# Mutating a nanobody against a Deinococcus PqqD family protein

The target is a PqqD family protein from Deinococcus.

Target sequence: MNQKYEVNPDVLVTDLDDELALLDPHTSRMYTLNAVGRAIWQALRVGGKREDQLVQVVTQEFDVAASQAQADIRTLLGDLDREGLVRRV

Starting nanobody, numbered sequentially along the chain: QVQLVESGGGLVQAGGSLRLSCAASRRGGRIIAMAWFRQAPGKEREFVAKINLPFNYPTYGDSVKGRFTISRDNAEYLVYLQMDSLKPEDTAVYYCAAQILGGGVLSPGDEYYWGQGTQVTVSS

Backbone model:
């Protein structure tokens, strides 16, 4: 799949210790991302990324198998897209 | 678990002001937002104001915009609701509420924990 994702630029972001807090100012809903999700979010903020590119980011930074990272990233991107926090490009 | 204690309710004349306080304490999780709701007799609970603590970002219900101000103590889970230009229709039980984030990779903050409520009565 060649699908790329990028962050929704309207989402407000701040740190919560080793996690990341996100705020959708249109809905007033707030979300957190753990350390792995934070790394994924920060990679997406630099520019559009495919799933396989994000797997590389996660496996380079965290002690996790590539197959597990791929599954987790797929789930997270689906959740972020459903919530409008990222968009497909 | 969150414990919420409201204070500052009472009787006030129309056009007057009142300040509510809410102190929150917790045994786990992180409180990410605190809010005020109100319920008048025979009506459904109505959103009044919310502050997203990590962002210090307030939002207000339409019926109170420009008259009410939510604020927080920087060092505590302590929030205030300053109510100005009070009207008889503001008469209600005011509930403090807190949102705690759950676990997981992406955790929305949708669940509220509720205080016992404090009565505000605005006489005409």

Every structure and binding outcome here is computed, and none comes from an experiment.

## The CDR3 backbone and the CDR2 patch

Round 1 tests G104L/V105L/S107Q, which in terms of predicted binding is a step backward from the starting design. Originally, binder V105 and S107 form backbone hydrogen bonds with target N34 and T32 respectively, and V105 also rests against target N34 and L76. The variant cannot be placed reliably, so its contacts are unknown.

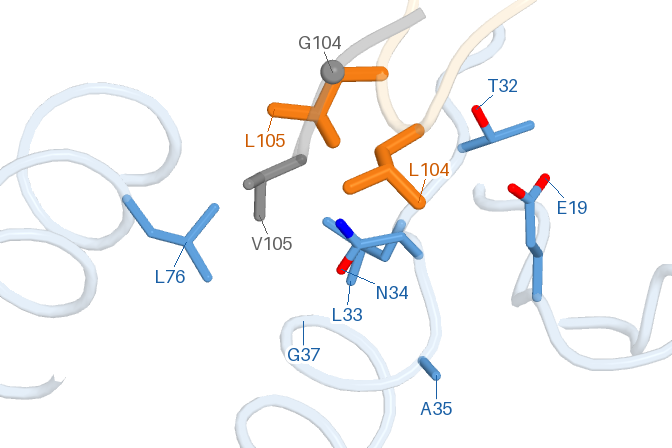
G104L and V105L, overlaid on the earlier pose near target T32, N34 and L76, with old side chains gray, new ones orange and target residues blue. These views use one predicted model apiece and draw its polar contacts as dashes; the discussion ignores those that don't recur across predictions.

Round 2 evaluates G104L/V105L, and the result is a looser predicted binder than the current lead, still the starting design. Again no dependable pose emerges. Binder G104 only grazes target N34, while V105 lies against it. Added bulk may crowd this spot, but the two effects cannot be separated.

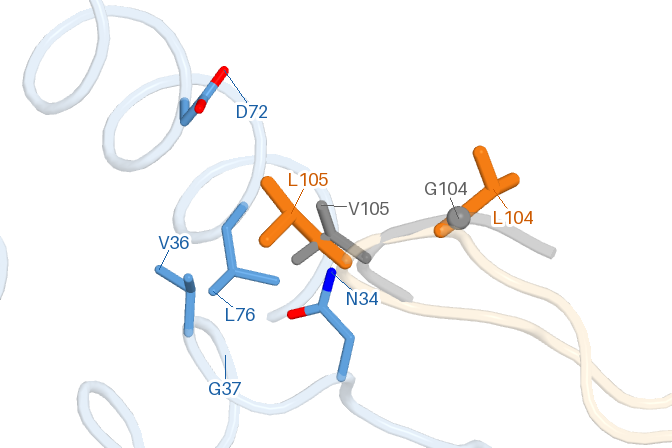
G104L and V105L beside target N34, G37 and L76.

In round 3, P54S/S107R is expected to weaken the complex. Binder P54 ordinarily sits against the nonpolar target residues L16 and M30. Serine offers them less hydrophobic surface, and arginine brings a charge beside target T32. Without a trustworthy model of the complex, either could be responsible.

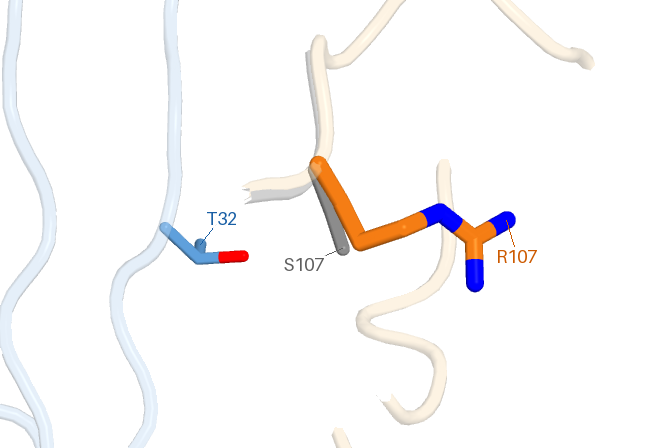
S107R beside target T32.

Round 4 introduces N52T/Y57V, a step backward in predicted binding. In the current lead, N52 touches target M30 and Y57 covers target L12 and L23. The short, branched replacements may fit this surface poorly, although the variant's placement is too uncertain to tell.

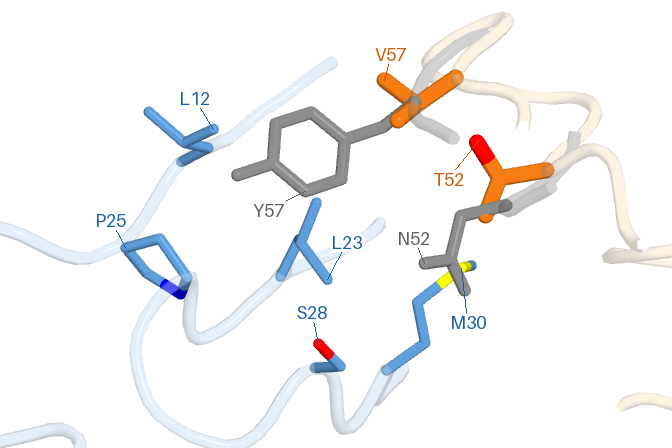
N52T and Y57V with target L12, L23, S28 and M30.

Round 5 evaluates G104Y alone, and the nanobody is modelled as binding more loosely, with no settled pose. The glycine's marginal contact with target N34 does not explain the loss. In this sequence context, tyrosine may alter the shape of the loop.

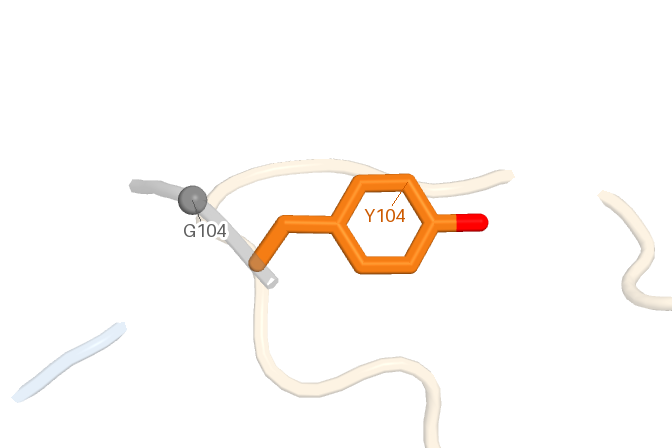
G104Y, with no target residue near enough to draw.

In round 6, P54S/G104Q is expected to weaken the complex. Polar side chains replace both the proline against target L16 and M30 and the glycine near target N34. No reliable arrangement is found, so neither mutation can be singled out.

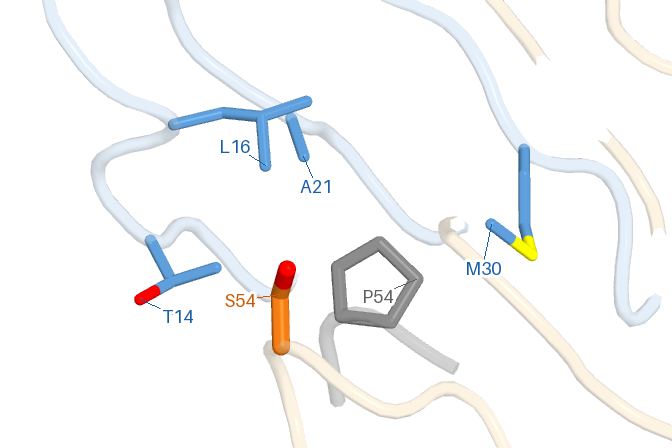
P54S among target T14, L16, A21 and M30.

Round 7 brings F55G/L106T, a setback for predicted binding. Binder F55 nestles among target L12, V13, T14, A21, L22, L23 and M30, while binder L106 meets target Y31, L33, D79 and L80. Shrinking both plausibly removes much of the buried hydrophobic surface, and the variant has no clear docking position.

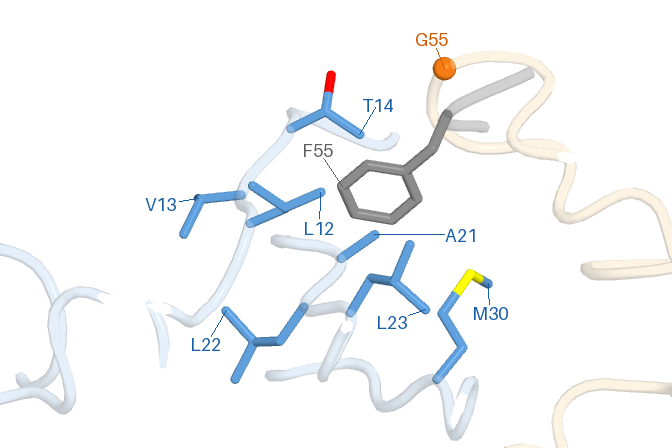
F55G, overlaid on the earlier pose among target L12, T14, A21, L23 and M30.

## Around target M30 and T32

Round 8 evaluates I32V/N52L, and the result is a tighter predicted binder than the current lead. Both positions touch target M30 before and after. Leucine may suit the nonpolar methionine better than asparagine does, though the credit belongs to the pair. Elsewhere, binder Y57 gains packing and a hydrogen bond with target S28, while binder G109 loses its backbone bond to target M30. Both mutations are carried forward.

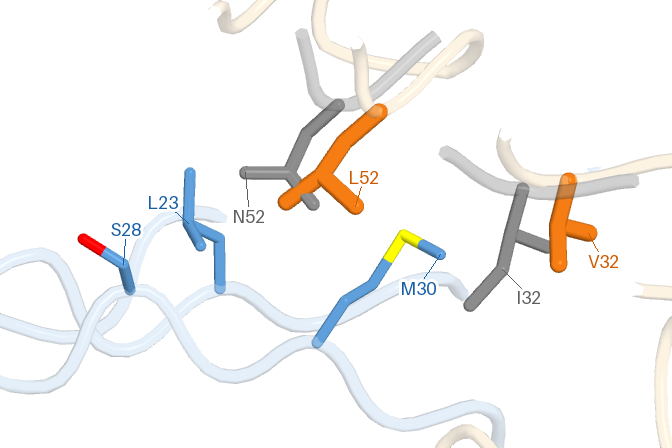
I32V and N52L with target L23, S28 and M30.

In round 9, L101I is expected to weaken the complex greatly. Either side chain contacts target T32, but binder Y57 loses its interactions with target S28. Isoleucine branches next to the backbone and may shift the loop, yet the contacts hardly account for so large an effect.

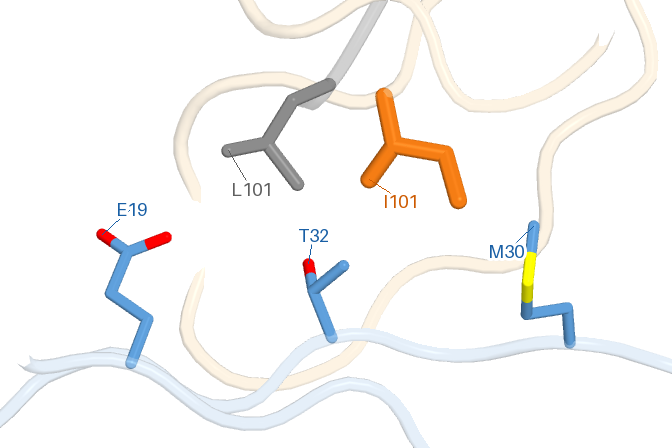
L101I near target E19, M30 and T32.

Round 10 tests Y57L, a step backward in computed binding. Tyrosine lies against target L23 and S28 and hydrogen-bonds to the latter, whereas leucine only brushes L23. The lost reach and hydroxyl group apparently outweigh gains elsewhere: binder L52 meets target L23, binder L101 meets target Y31, and binder G109 recovers its backbone bond.

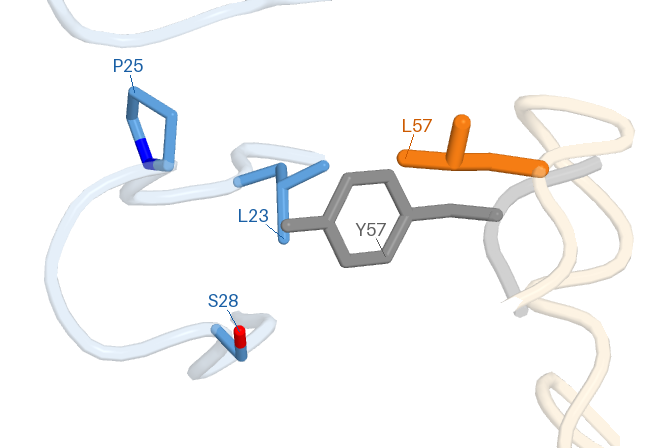
Y57L beside target L23, P25 and S28.

Round 11 evaluates P54N, giving a far looser predicted binder that cannot be positioned with confidence. In the current lead, the proline fits against target L16, A21 and M30. Its nonpolar ring also restrains the backbone, so the more flexible, polar asparagine probably sacrifices both fit and loop shape.

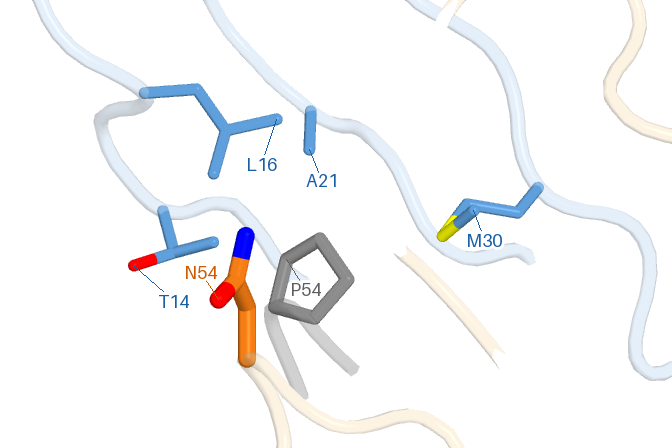
P54N among target T14, L16, A21 and M30.

In round 12, L101S is expected to strengthen the complex. Leucine merely leans on target T32, but serine hydrogen-bonds to it. Further hydrogen bonds link binder R30 to the backbone of target L16, and the backbone of binder G104 to target N34. A small polar partner seems to suit the threonine better than leucine or isoleucine does. L101S joins the current lead.

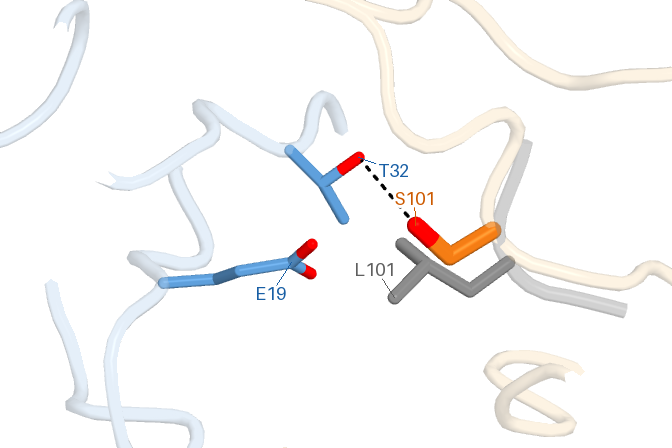
L101S near target E19 and T32.

## The aromatic site and the target strand beside CDR3

Round 13 tests F55A/S101G/S107N, a large step backward in predicted binding. Alanine removes the ring from the patch around target A21 and L23, and glycine removes the hydroxyl beside target T32. With no credible pose, the fate of the backbone bond at binder position 107 is unknown, as is each mutation's share of the loss.

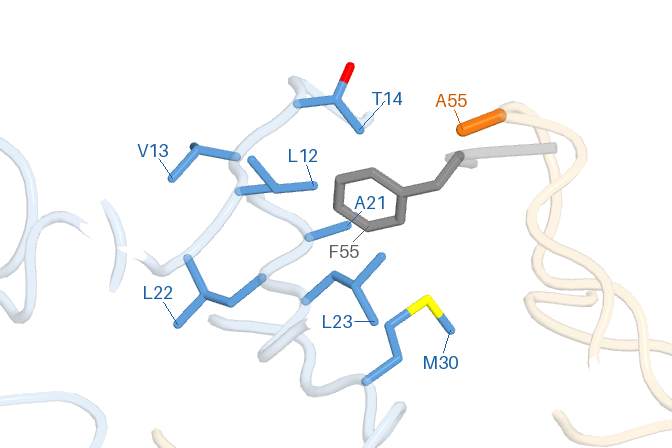
F55A, overlaid on the earlier pose among target L12, T14, A21, L23 and M30.

Round 14 evaluates F55E/P108K, and the nanobody is predicted to bind far more loosely. Charged residues replace the phenylalanine in its largely nonpolar site and the proline against target Y31. Stripping water from charges is costly, which may explain why no definite complex emerges.

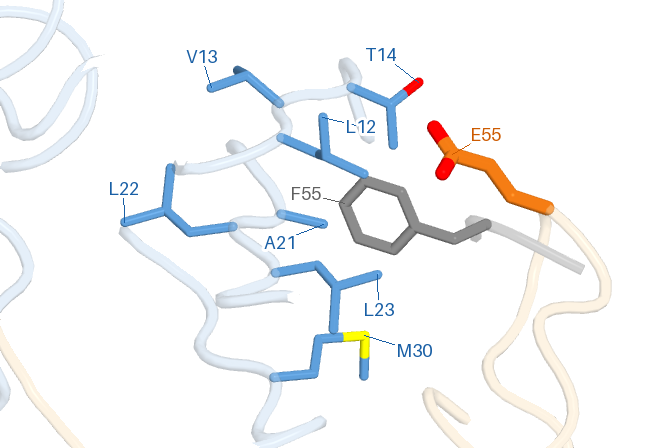
F55E among target L12, T14, A21, L23 and M30.

In round 15, G104L/S107Q/G109I is expected to strengthen the complex greatly. Where binder G109 has no steady contact, I109 lies against target M30 and Y31 and forms a backbone bond with M30. Binder L104 and Q107 retain backbone pairing with target N34 and T32, though position 104 gives up its other bond to N34.

Elsewhere, binder D110 gains a salt bridge with target R29, and binder L52 and S101 settle against target L23 and T32. Binder R30 loses its hydrogen bond to target L16, and binder Y57 loses its packing on target L23 and its bond to target S28. The new isoleucine contacts are an attractive explanation, but no variant isolates them. G104L and S107Q also appear in the unfavorable round 1, which suggests that their company matters. All three mutations are carried forward.

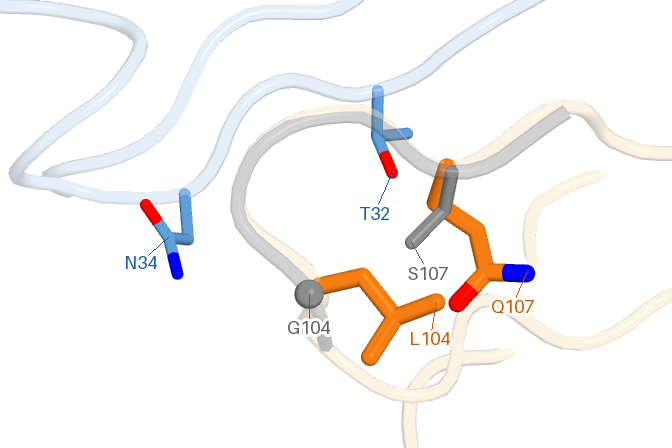
G104L and S107Q with target T32 and N34.

## The hydrophobic contacts across the loops

Round 16 tests F55L/L106M, a large step backward in predicted binding. Binder L55 reaches only target T14 and L23, and its neighbor P54 parts from target M30, although binder Y57 regains target L23. Binder M106 keeps most of the leucine's contacts, trading target D79 for E83. The shrunken footprint at position 55 is the likelier cause, though it is not tested alone.

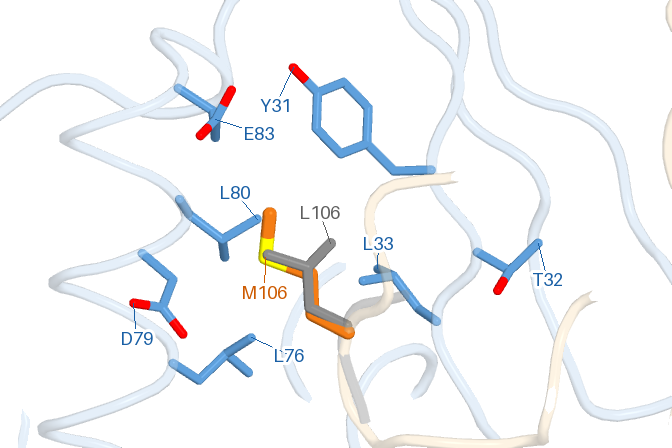
L106M among target Y31, L33, L76, D79, L80 and E83.

Round 17 evaluates V32D, and the result is a far looser predicted binder. Aspartate still touches target M30, probably at the cost of placing a charge against a nonpolar side chain. Binder R30 loses its salt bridge with target D17, binder L52 leaves target L23, and binder G103 loses its hydrogen bond to target N34. Renewed contacts from binder Y57 to target L23 and S28 do not compensate.

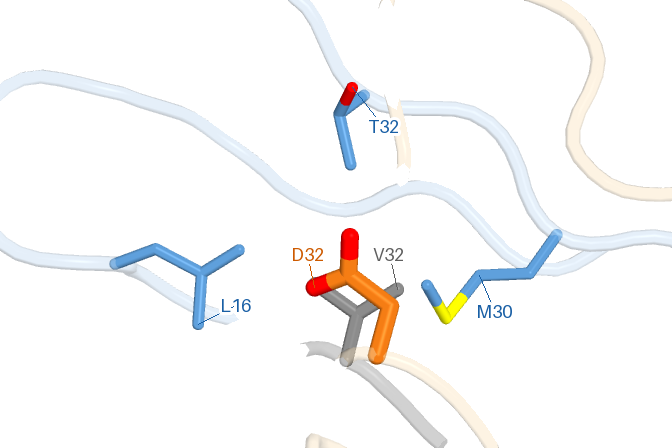
V32D near target L16, M30 and T32.

## What the target wants from a binder

The best design carries I32V/N52L/L101S/G104L/S107Q/G109I. Its interface is modelled with confidence, and it is predicted to bind far better than the starting nanobody.

Final sequence: QVQLVESGGGLVQAGGSLRLSCAASRRGGRIVAMAWFRQAPGKEREFVAKILLPFNYPTYGDSVKGRFTISRDNAEYLVYLQMDSLKPEDTAVYYCAAQISGGLVLQPIDEYYWGQGTQVTVSS

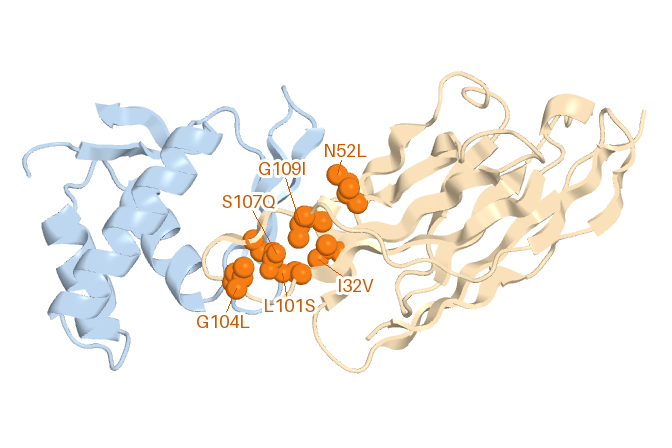
The final complex, with the target pale blue, the binder pale orange and side chains that differ from the start as orange spheres.

The predictions favor a nonpolar cover over target M30 and its neighbors, supplied by binder V32, L52, P54 and I109 together with the broad aromatic ring of F55. Binder V105 and L106 extend the packing to target L76, and binder P108 rests on target Y31.

They also favor a CDR3 backbone that pairs with target M30, T32 and N34, and a small hydrogen-bonding side chain at binder position 101. Tyrosine is preferred to leucine at binder position 57 in the one context tested. Charges fit where they have partners, as with binder R30 beside target D17 and E19, and binder D110 beside target R29.

The models disfavor aspartate at binder position 32, polar replacements for P54 and isoleucine at 101. Every combination that replaces F55 or enlarges V105 also fares worse. Bulk at position 104 calls for caution, since it appears in an improved design only alongside Q107 and I109.